# Editing a minibinder against a Corynebacterium YopX domain protein

The target is a YopX protein domain-containing protein from Corynebacterium, or possibly one domain of it. Its site consists mostly of strands and loops, with a helical portion, and mixes aromatic and acidic side chains.

Target sequence: MDFTKSGIPGFSVTDSFADVKQRLDIVRAGNDFGFESVMGYLPLDGKRYLMGATQNPMTYDIDSVELRELFKGDTFEGIALGEMTAQEFAGELVKIGSVPIMEDTGIWWVDERVCFYVYEDVPSTICWWGKDLVDDEIKTIFSGKIEDLDPNVYHLYEAEE

The 75-residue starting minibinder: MPTAEDVKKTLPKAVKAKIDGEEVLAHVRLFILKEGNEIYFDAYFPDRTEEVTDEEYEEVKKALEEKGLDVKPAR

This is the structural model for those sequences.
Amino acid sequence: MDFTKSGIPGFSVTDSFADVKQRLDIVRAGNDFGFESVMGYLPLDGKRYLMGATQNPMTYDIDSVELRELFKGDTFEGIALGEMTAQEFAGELVKIGSVPIMEDTGIWWVDERVCFYVYEDVPSTICWWGKDLVDDEIKTIFSGKIEDLDPNVYHLYEAEE
Amino acid sequence: MPTAEDVKKTLPKAVKAKIDGEEVLAHVRLFILKEGNEIYFDAYFPDRTEEVTDEEYEEVKKALEEKGLDVKPAR
């Protein structure tokens, strides 16, 4: 399936948390420090995708939606998922959008408000982030102000030879 | 007890943990606090509906510690 920066219709950061919950075959629900969350299977394209959703504890809008499981052949904006290095994937993102902020565990596509979490140098999950976040560091990342982030941890994507 | 306002950063993570002698991929969410940079975690196992046990949280905690994190369960 091809995933996009707009998220999954009816399961995106602009949907209500209640409606998103109703679409899942829920495996786990929780509440950590006021963040209500659910995890479960969403039927898409004849498959069952493991998804997560977390509610913003201050606004009750969605804080984030996460795709936690990929199938072979899945793409993001036509770019292969789970088959590229973080460096290669970030290089494809910059061709179609903003320059990502890089760290060891994630690729932050800033203007698009999407993060790709990296496992063993491979981007393996997608997280779409809502507005009005509580998390100060993630807010700083999505502000694009790299100078306000720890330079030993975060850097802008740079093409290498 | 921390609240949402105390959280500096949340970070999804996956880590291999040993559950009942088998290596299982645990899905984790980390909560890094503003004061003292304390880190809390919650763990999820996608192929089951039962609550995560204290013993399972301890095994996930060990796996996170092997990666250099000093963590506490969020529950």

All structures and outcomes here are computed from models of the interface, not measured. Each variant is made from the best design so far, the incumbent, and compared with it.

## 1. R48->V

Binder loop residue R48 has no lasting target contact. Does R48->V make a better or a worse binder?

A worse one, the prediction says. The variant cannot be placed reliably on the target, which the contacts do not explain.

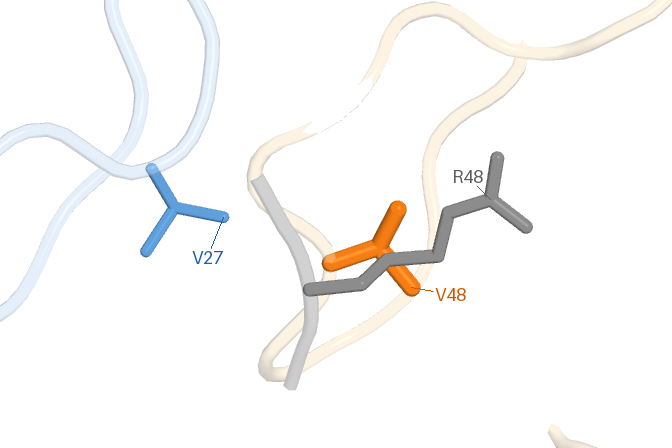
R48->V overlaid on the incumbent's pose near target V27, with the old side chain gray, the new orange and target residues blue. Each close-up shows one of several predicted models, with close polar atoms joined by dashes; the text goes by what most predictions agree on, which may be fewer bonds.

## 2. F31->S

F31, on the binder's second strand, rests against target D32, F33 and F35. Would binding be better or worse after F31->S?

Far worse, as modelled, with no dependable pose. Small, polar serine probably cannot replace phenylalanine in this aromatic cluster.

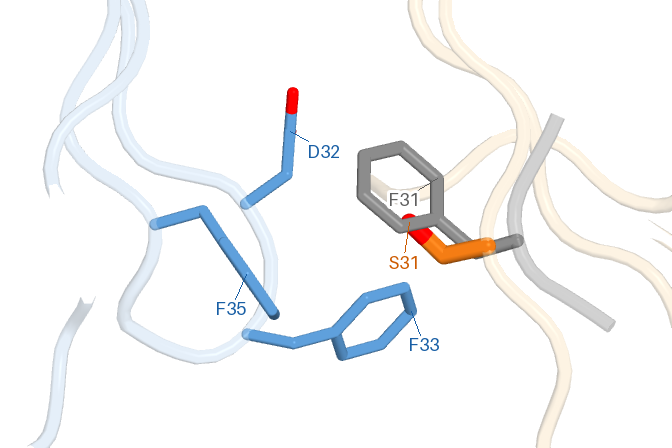
F31->S overlaid on the incumbent's pose, with target D32, F33 and F35.

## 3. R29->P

On the same strand, binder R29 hydrogen-bonds to target T54. Is R29->P an improvement?

No, a large predicted regression, and the binder's placement becomes uncertain. Proline removes the polar side chain and, lacking a backbone NH, may also disrupt the strand.

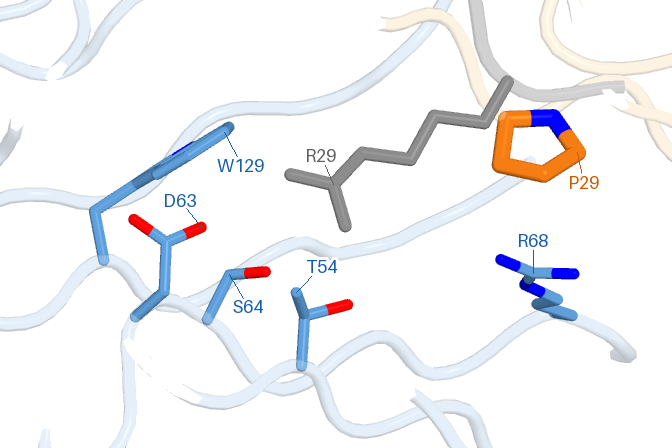
R29->P overlaid on the incumbent's pose, with target T54, D63 and S64.

## 4. A43->T

A43, on the binder's third strand, grazes target R28. Does A43->T help or hurt?

Neither; predicted binding stays comparable, and the incumbent remains. Threonine finds no regular partner, and gains and losses elsewhere may cancel.

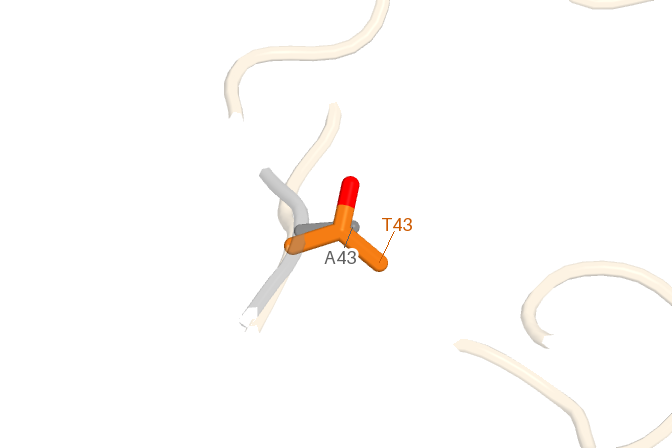
A43->T with the old binder overlaid on the new pose and no target residue close enough to draw.

## 5. R29->H/Y44->K

Binder R29 bonds to target T54, while third-strand Y44 brushes target R28 and R68. Would binding be better or worse after R29->H/Y44->K?

Worse, by prediction, and no convincing pose emerges. Histidine's shorter reach or lysine's charge near the target arginines could be responsible, but neither edit is isolated.

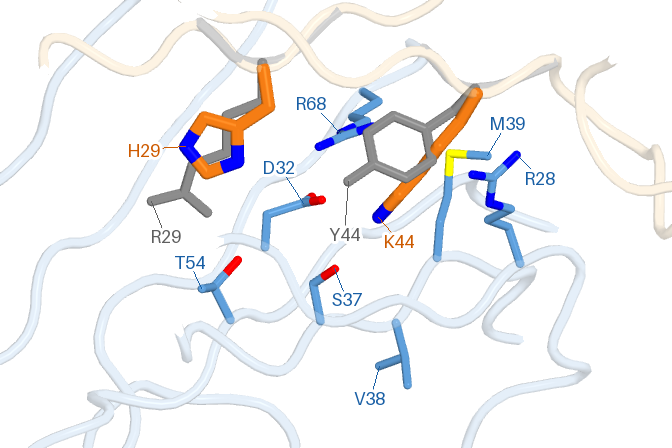
R29->H/Y44->K overlaid on the incumbent's pose, with target R28, T54 and R68.

## 6. K9->R/K13->R

On the binder's first strand, K9 touches target D135 and salt-bridges to E137, while K13 skims target T105. Does K9->R/K13->R improve binding?

Yes, a large predicted improvement, and both edits carry forward. The pose shifts. Binder R9 keeps the salt bridge; R13 pairs with target E103, lies against W108, and hydrogen-bonds to Y154 and, through a backbone link, Y117. Arginine's broad, charged tip plausibly suits this acidic, aromatic surface, though this variant cannot divide the credit.

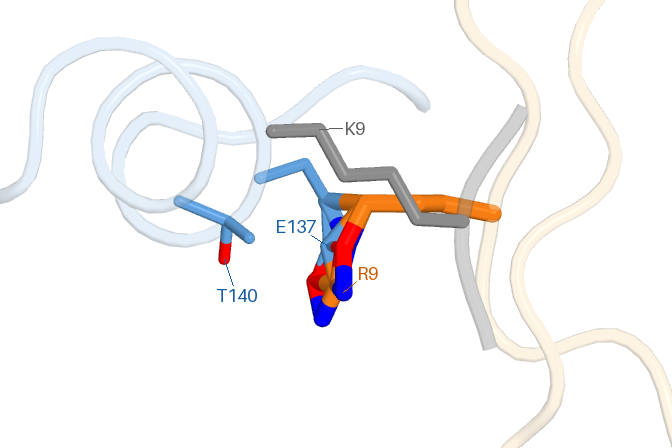
K9->R with the old binder overlaid on the new pose, beside target E137 and T140.

## 7. D47->N

Binder loop residue D47 has no consistent target partner. Does D47->N give a better or a worse binder?

A better one, as computed, and it becomes the incumbent. N47 forms a backbone-to-backbone hydrogen bond with target R68, and binder T49 settles against target Y41 and L50. Removing the negative charge may let the loop approach more closely.

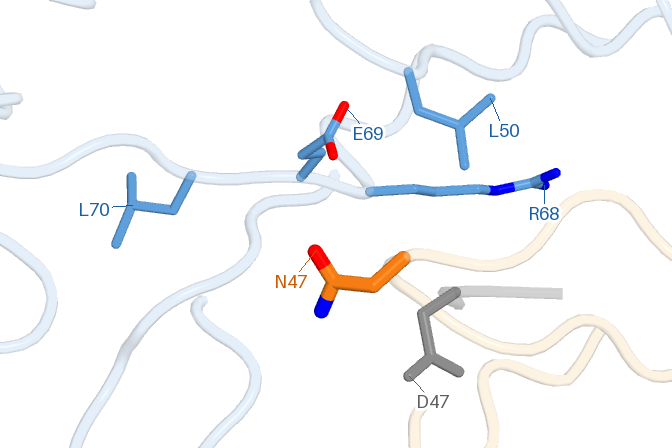
D47->N with target L50, R68, E69 and L70.

## 8. L11->V

The binder's first-strand L11 nestles against target W108 and I141. Would L11->V strengthen or weaken binding?

Weaken it, the model suggests. Valine makes only glancing contact with I141 and is probably too short to fill this hydrophobic patch.

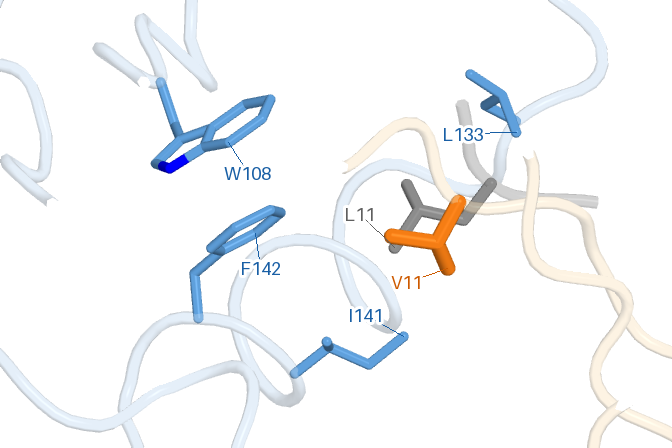
L11->V with target W108, L133, I141 and F142.

## 9. R9->K/Y44->A

Binder R9 now lies against target E137 and T140, and binder Y44 against target R68. Is R9->K/Y44->A an improvement?

No; predicted binding is neither better nor worse, so the incumbent stays. Lysine keeps those partners and hydrogen-bonds to T140, while alanine scarcely reaches R68. The edits could each be harmless or could offset one another.

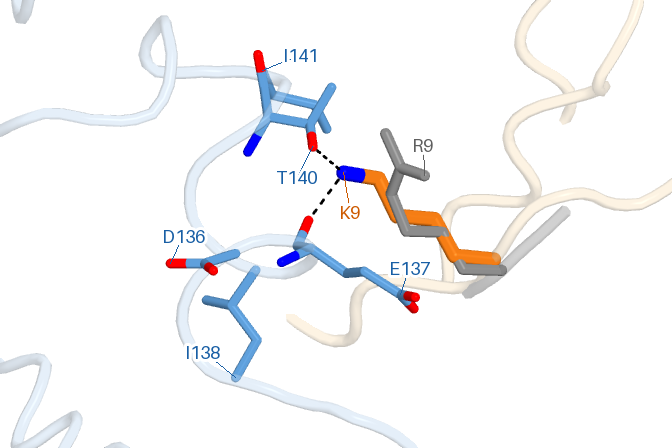
R9->K with target D136, E137 and T140.

## 10. T49->V/E66->A

Binder loop residue T49 meets target V27, Y41 and L50; the binder's helical E66 has no stable target contact. Does T49->V/E66->A make a better or a worse binder?

A worse one, in the prediction. Of those partners, valine keeps only V27. Losing threonine's hydroxyl may unsettle the loop, although the helix edit could contribute.

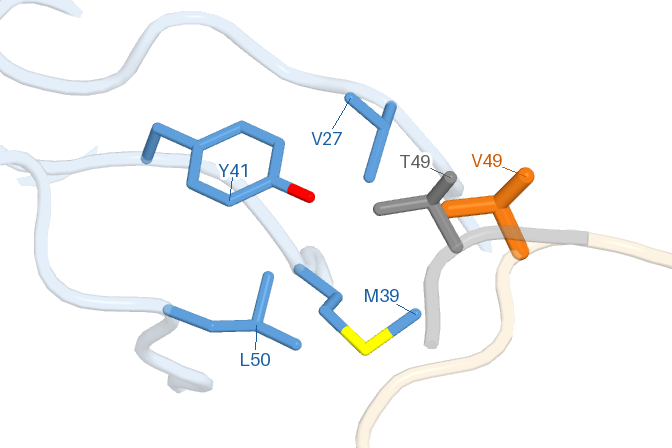
T49->V with target V27, M39, Y41 and L50.

## 11. T49->V

With binder T49 again against target V27, Y41 and L50, would binding be better or worse after T49->V alone?

Worse, as modelled. This time valine keeps those neighbours and adds a backbone hydrogen bond to target R28, but binder R9 leaves target E137 and T140. Since valine resembles threonine in shape, the hydroxyl seems to matter, though local contacts do not show why.

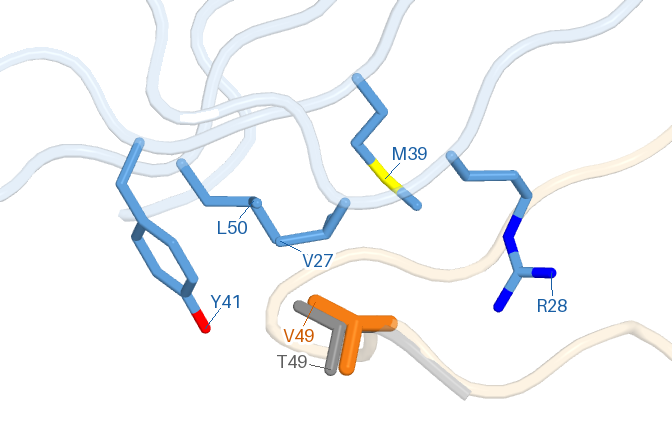
T49->V with target V27, R28, Y41 and L50.

## 12. R13->Y

Binder R13 salt-bridges to target E103, leans on W108 and has a backbone hydrogen bond to Y117. Does R13->Y improve binding?

No, a predicted regression. Tyrosine still meets W108 and hydrogen-bonds to E103, but the salt bridge and Y117 bond disappear. A neutral hydroxyl is probably a poorer partner for glutamate.

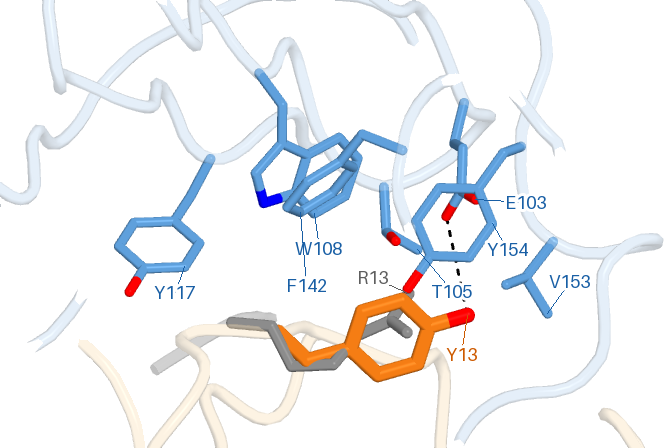
R13->Y with target E103, W108 and Y117.

## 13. A74->E

A74, in the binder's terminal loop, touches target D32 and F33. Does A74->E help or hurt?

It hurts predicted binding. Glutamate retains the contacts but brings negative charge beside D32, so repulsion is the likely cost.

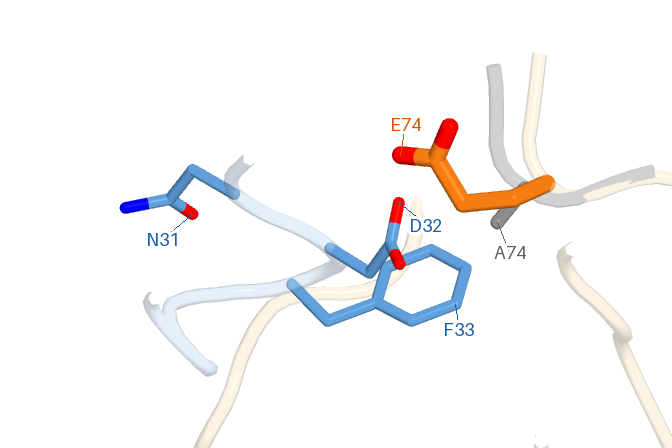
A74->E with target N31, D32 and F33.

## 14. H27->D

The binder's second-strand H27 sits against target R68, Y117 and T125, hydrogen-bonding to the last. Would binding be better or worse after H27->D?

Far worse, by computation. Aspartate salt-bridges to R68 and still touches Y117, but loses T125 and lies near the target's negative E66. Repulsion and the missing ring probably outweigh the new bridge.

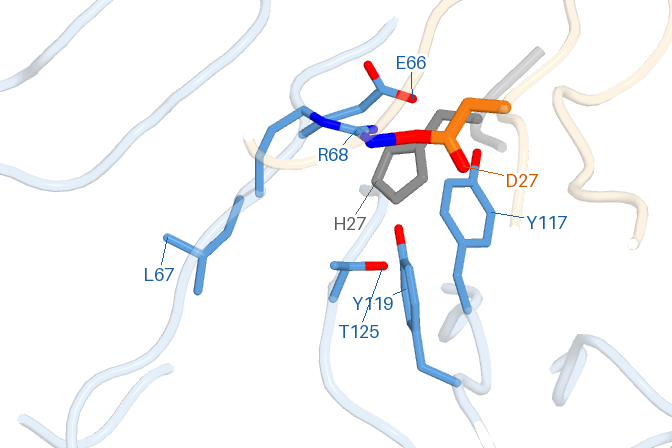
H27->D with target E66, R68, Y117 and T125.

## 15. R9->K

Binder R9 contacts target E137 and T140. Is R9->K by itself an improvement?

No, a large predicted regression. Lysine leaves those partners and only skims target D136. Yet it keeps them alongside Y44->A in variant 9, so its fit seems to depend on the rest of the binder, for reasons the contacts leave unclear.

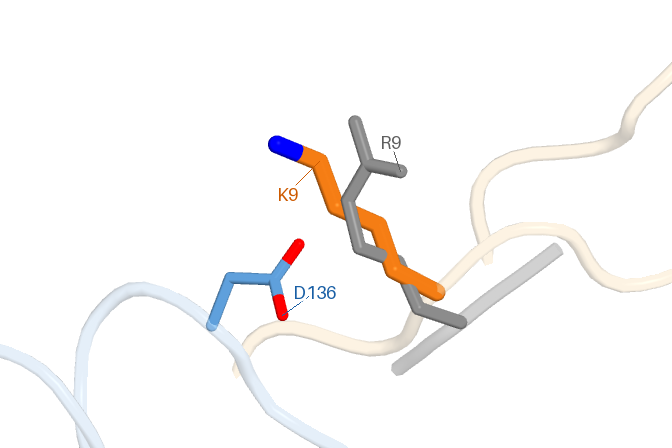
R9->K with the old binder overlaid on the new pose, beside target D136.

## 16. R13->F/A14->P

Binder R13 engages target E103, W108 and Y117; its strand neighbour A14 touches target Y117 and has a backbone hydrogen bond to T105. Does R13->F/A14->P make a better or a worse binder?

A worse one, the model indicates. Proline keeps alanine's contacts and adds target W108 and C115, but phenylalanine merely brushes target W108 and Y154. The lost salt bridge is a plausible cause, as with R13->Y, though proline may contribute.

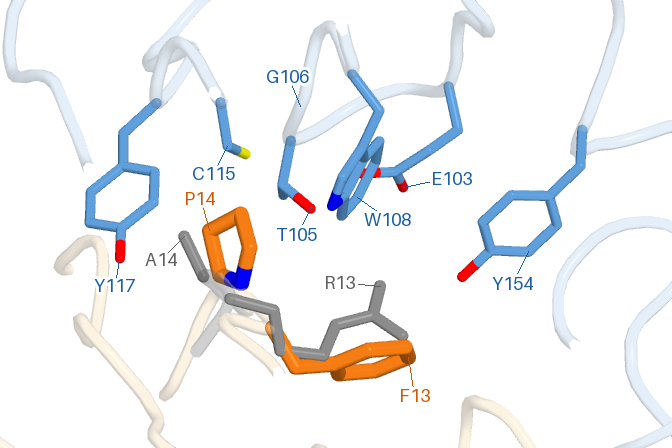
R13->F/A14->P with target E103, T105, W108, C115 and Y117.

## 17. E23->Q

The binder's second-strand E23 makes a backbone hydrogen bond to target Y119. Would binding be better or worse after E23->Q?

Neither; it is expected to be similar, and the incumbent stays. Glutamine preserves the bond, which presumably does not need the charge.

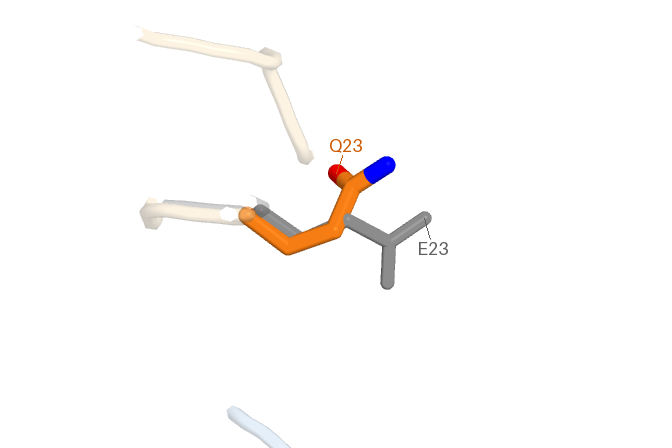
E23->Q, with no target residue close enough to draw.

## The final design and what this target wants

The best design carries K9->R/K13->R/D47->N. Its predicted binding is far better than the starting design's, and its interface is modelled with confidence.

Final sequence: MPTAEDVKRTLPRAVKAKIDGEEVLAHVRLFILKEGNEIYFDAYFPNRTEEVTDEEYEEVKKALEEKGLDVKPAR

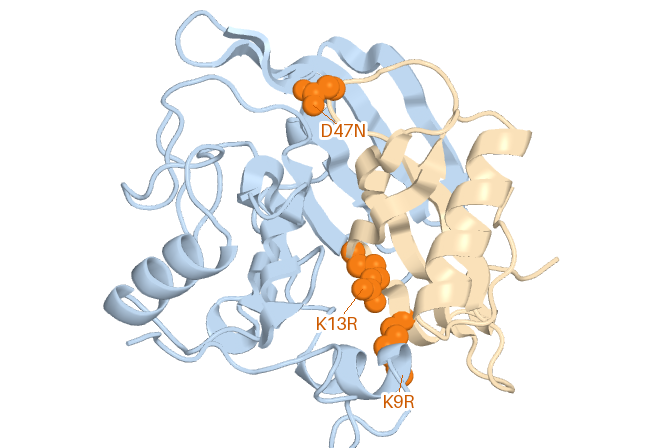
The final complex, target pale blue and binder pale orange, with the side chains changed by K9->R/K13->R/D47->N as orange spheres.

On the binder's first strand, the predictions favor arginine at 9 beside target E137 and T140, leucine's reach at 11 toward target W108 and I141, and arginine at 13 against target E103 and W108. On the second, they favor histidine at 27 by target Y117 and T125, arginine at 29 by target T54, D63 and S64, and an aromatic ring at 31 against target F33 and F35. In the binder's loop, they prefer neutral asparagine at 47 and hydroxyl-bearing threonine at 49.

They tolerate the modest edits tried at binder positions 23 and 43. They argue against acidic side chains at 27 or 74, smaller ones at 11 or 31, neutral aromatics at 13, proline at 29, and valine at 48 or 49.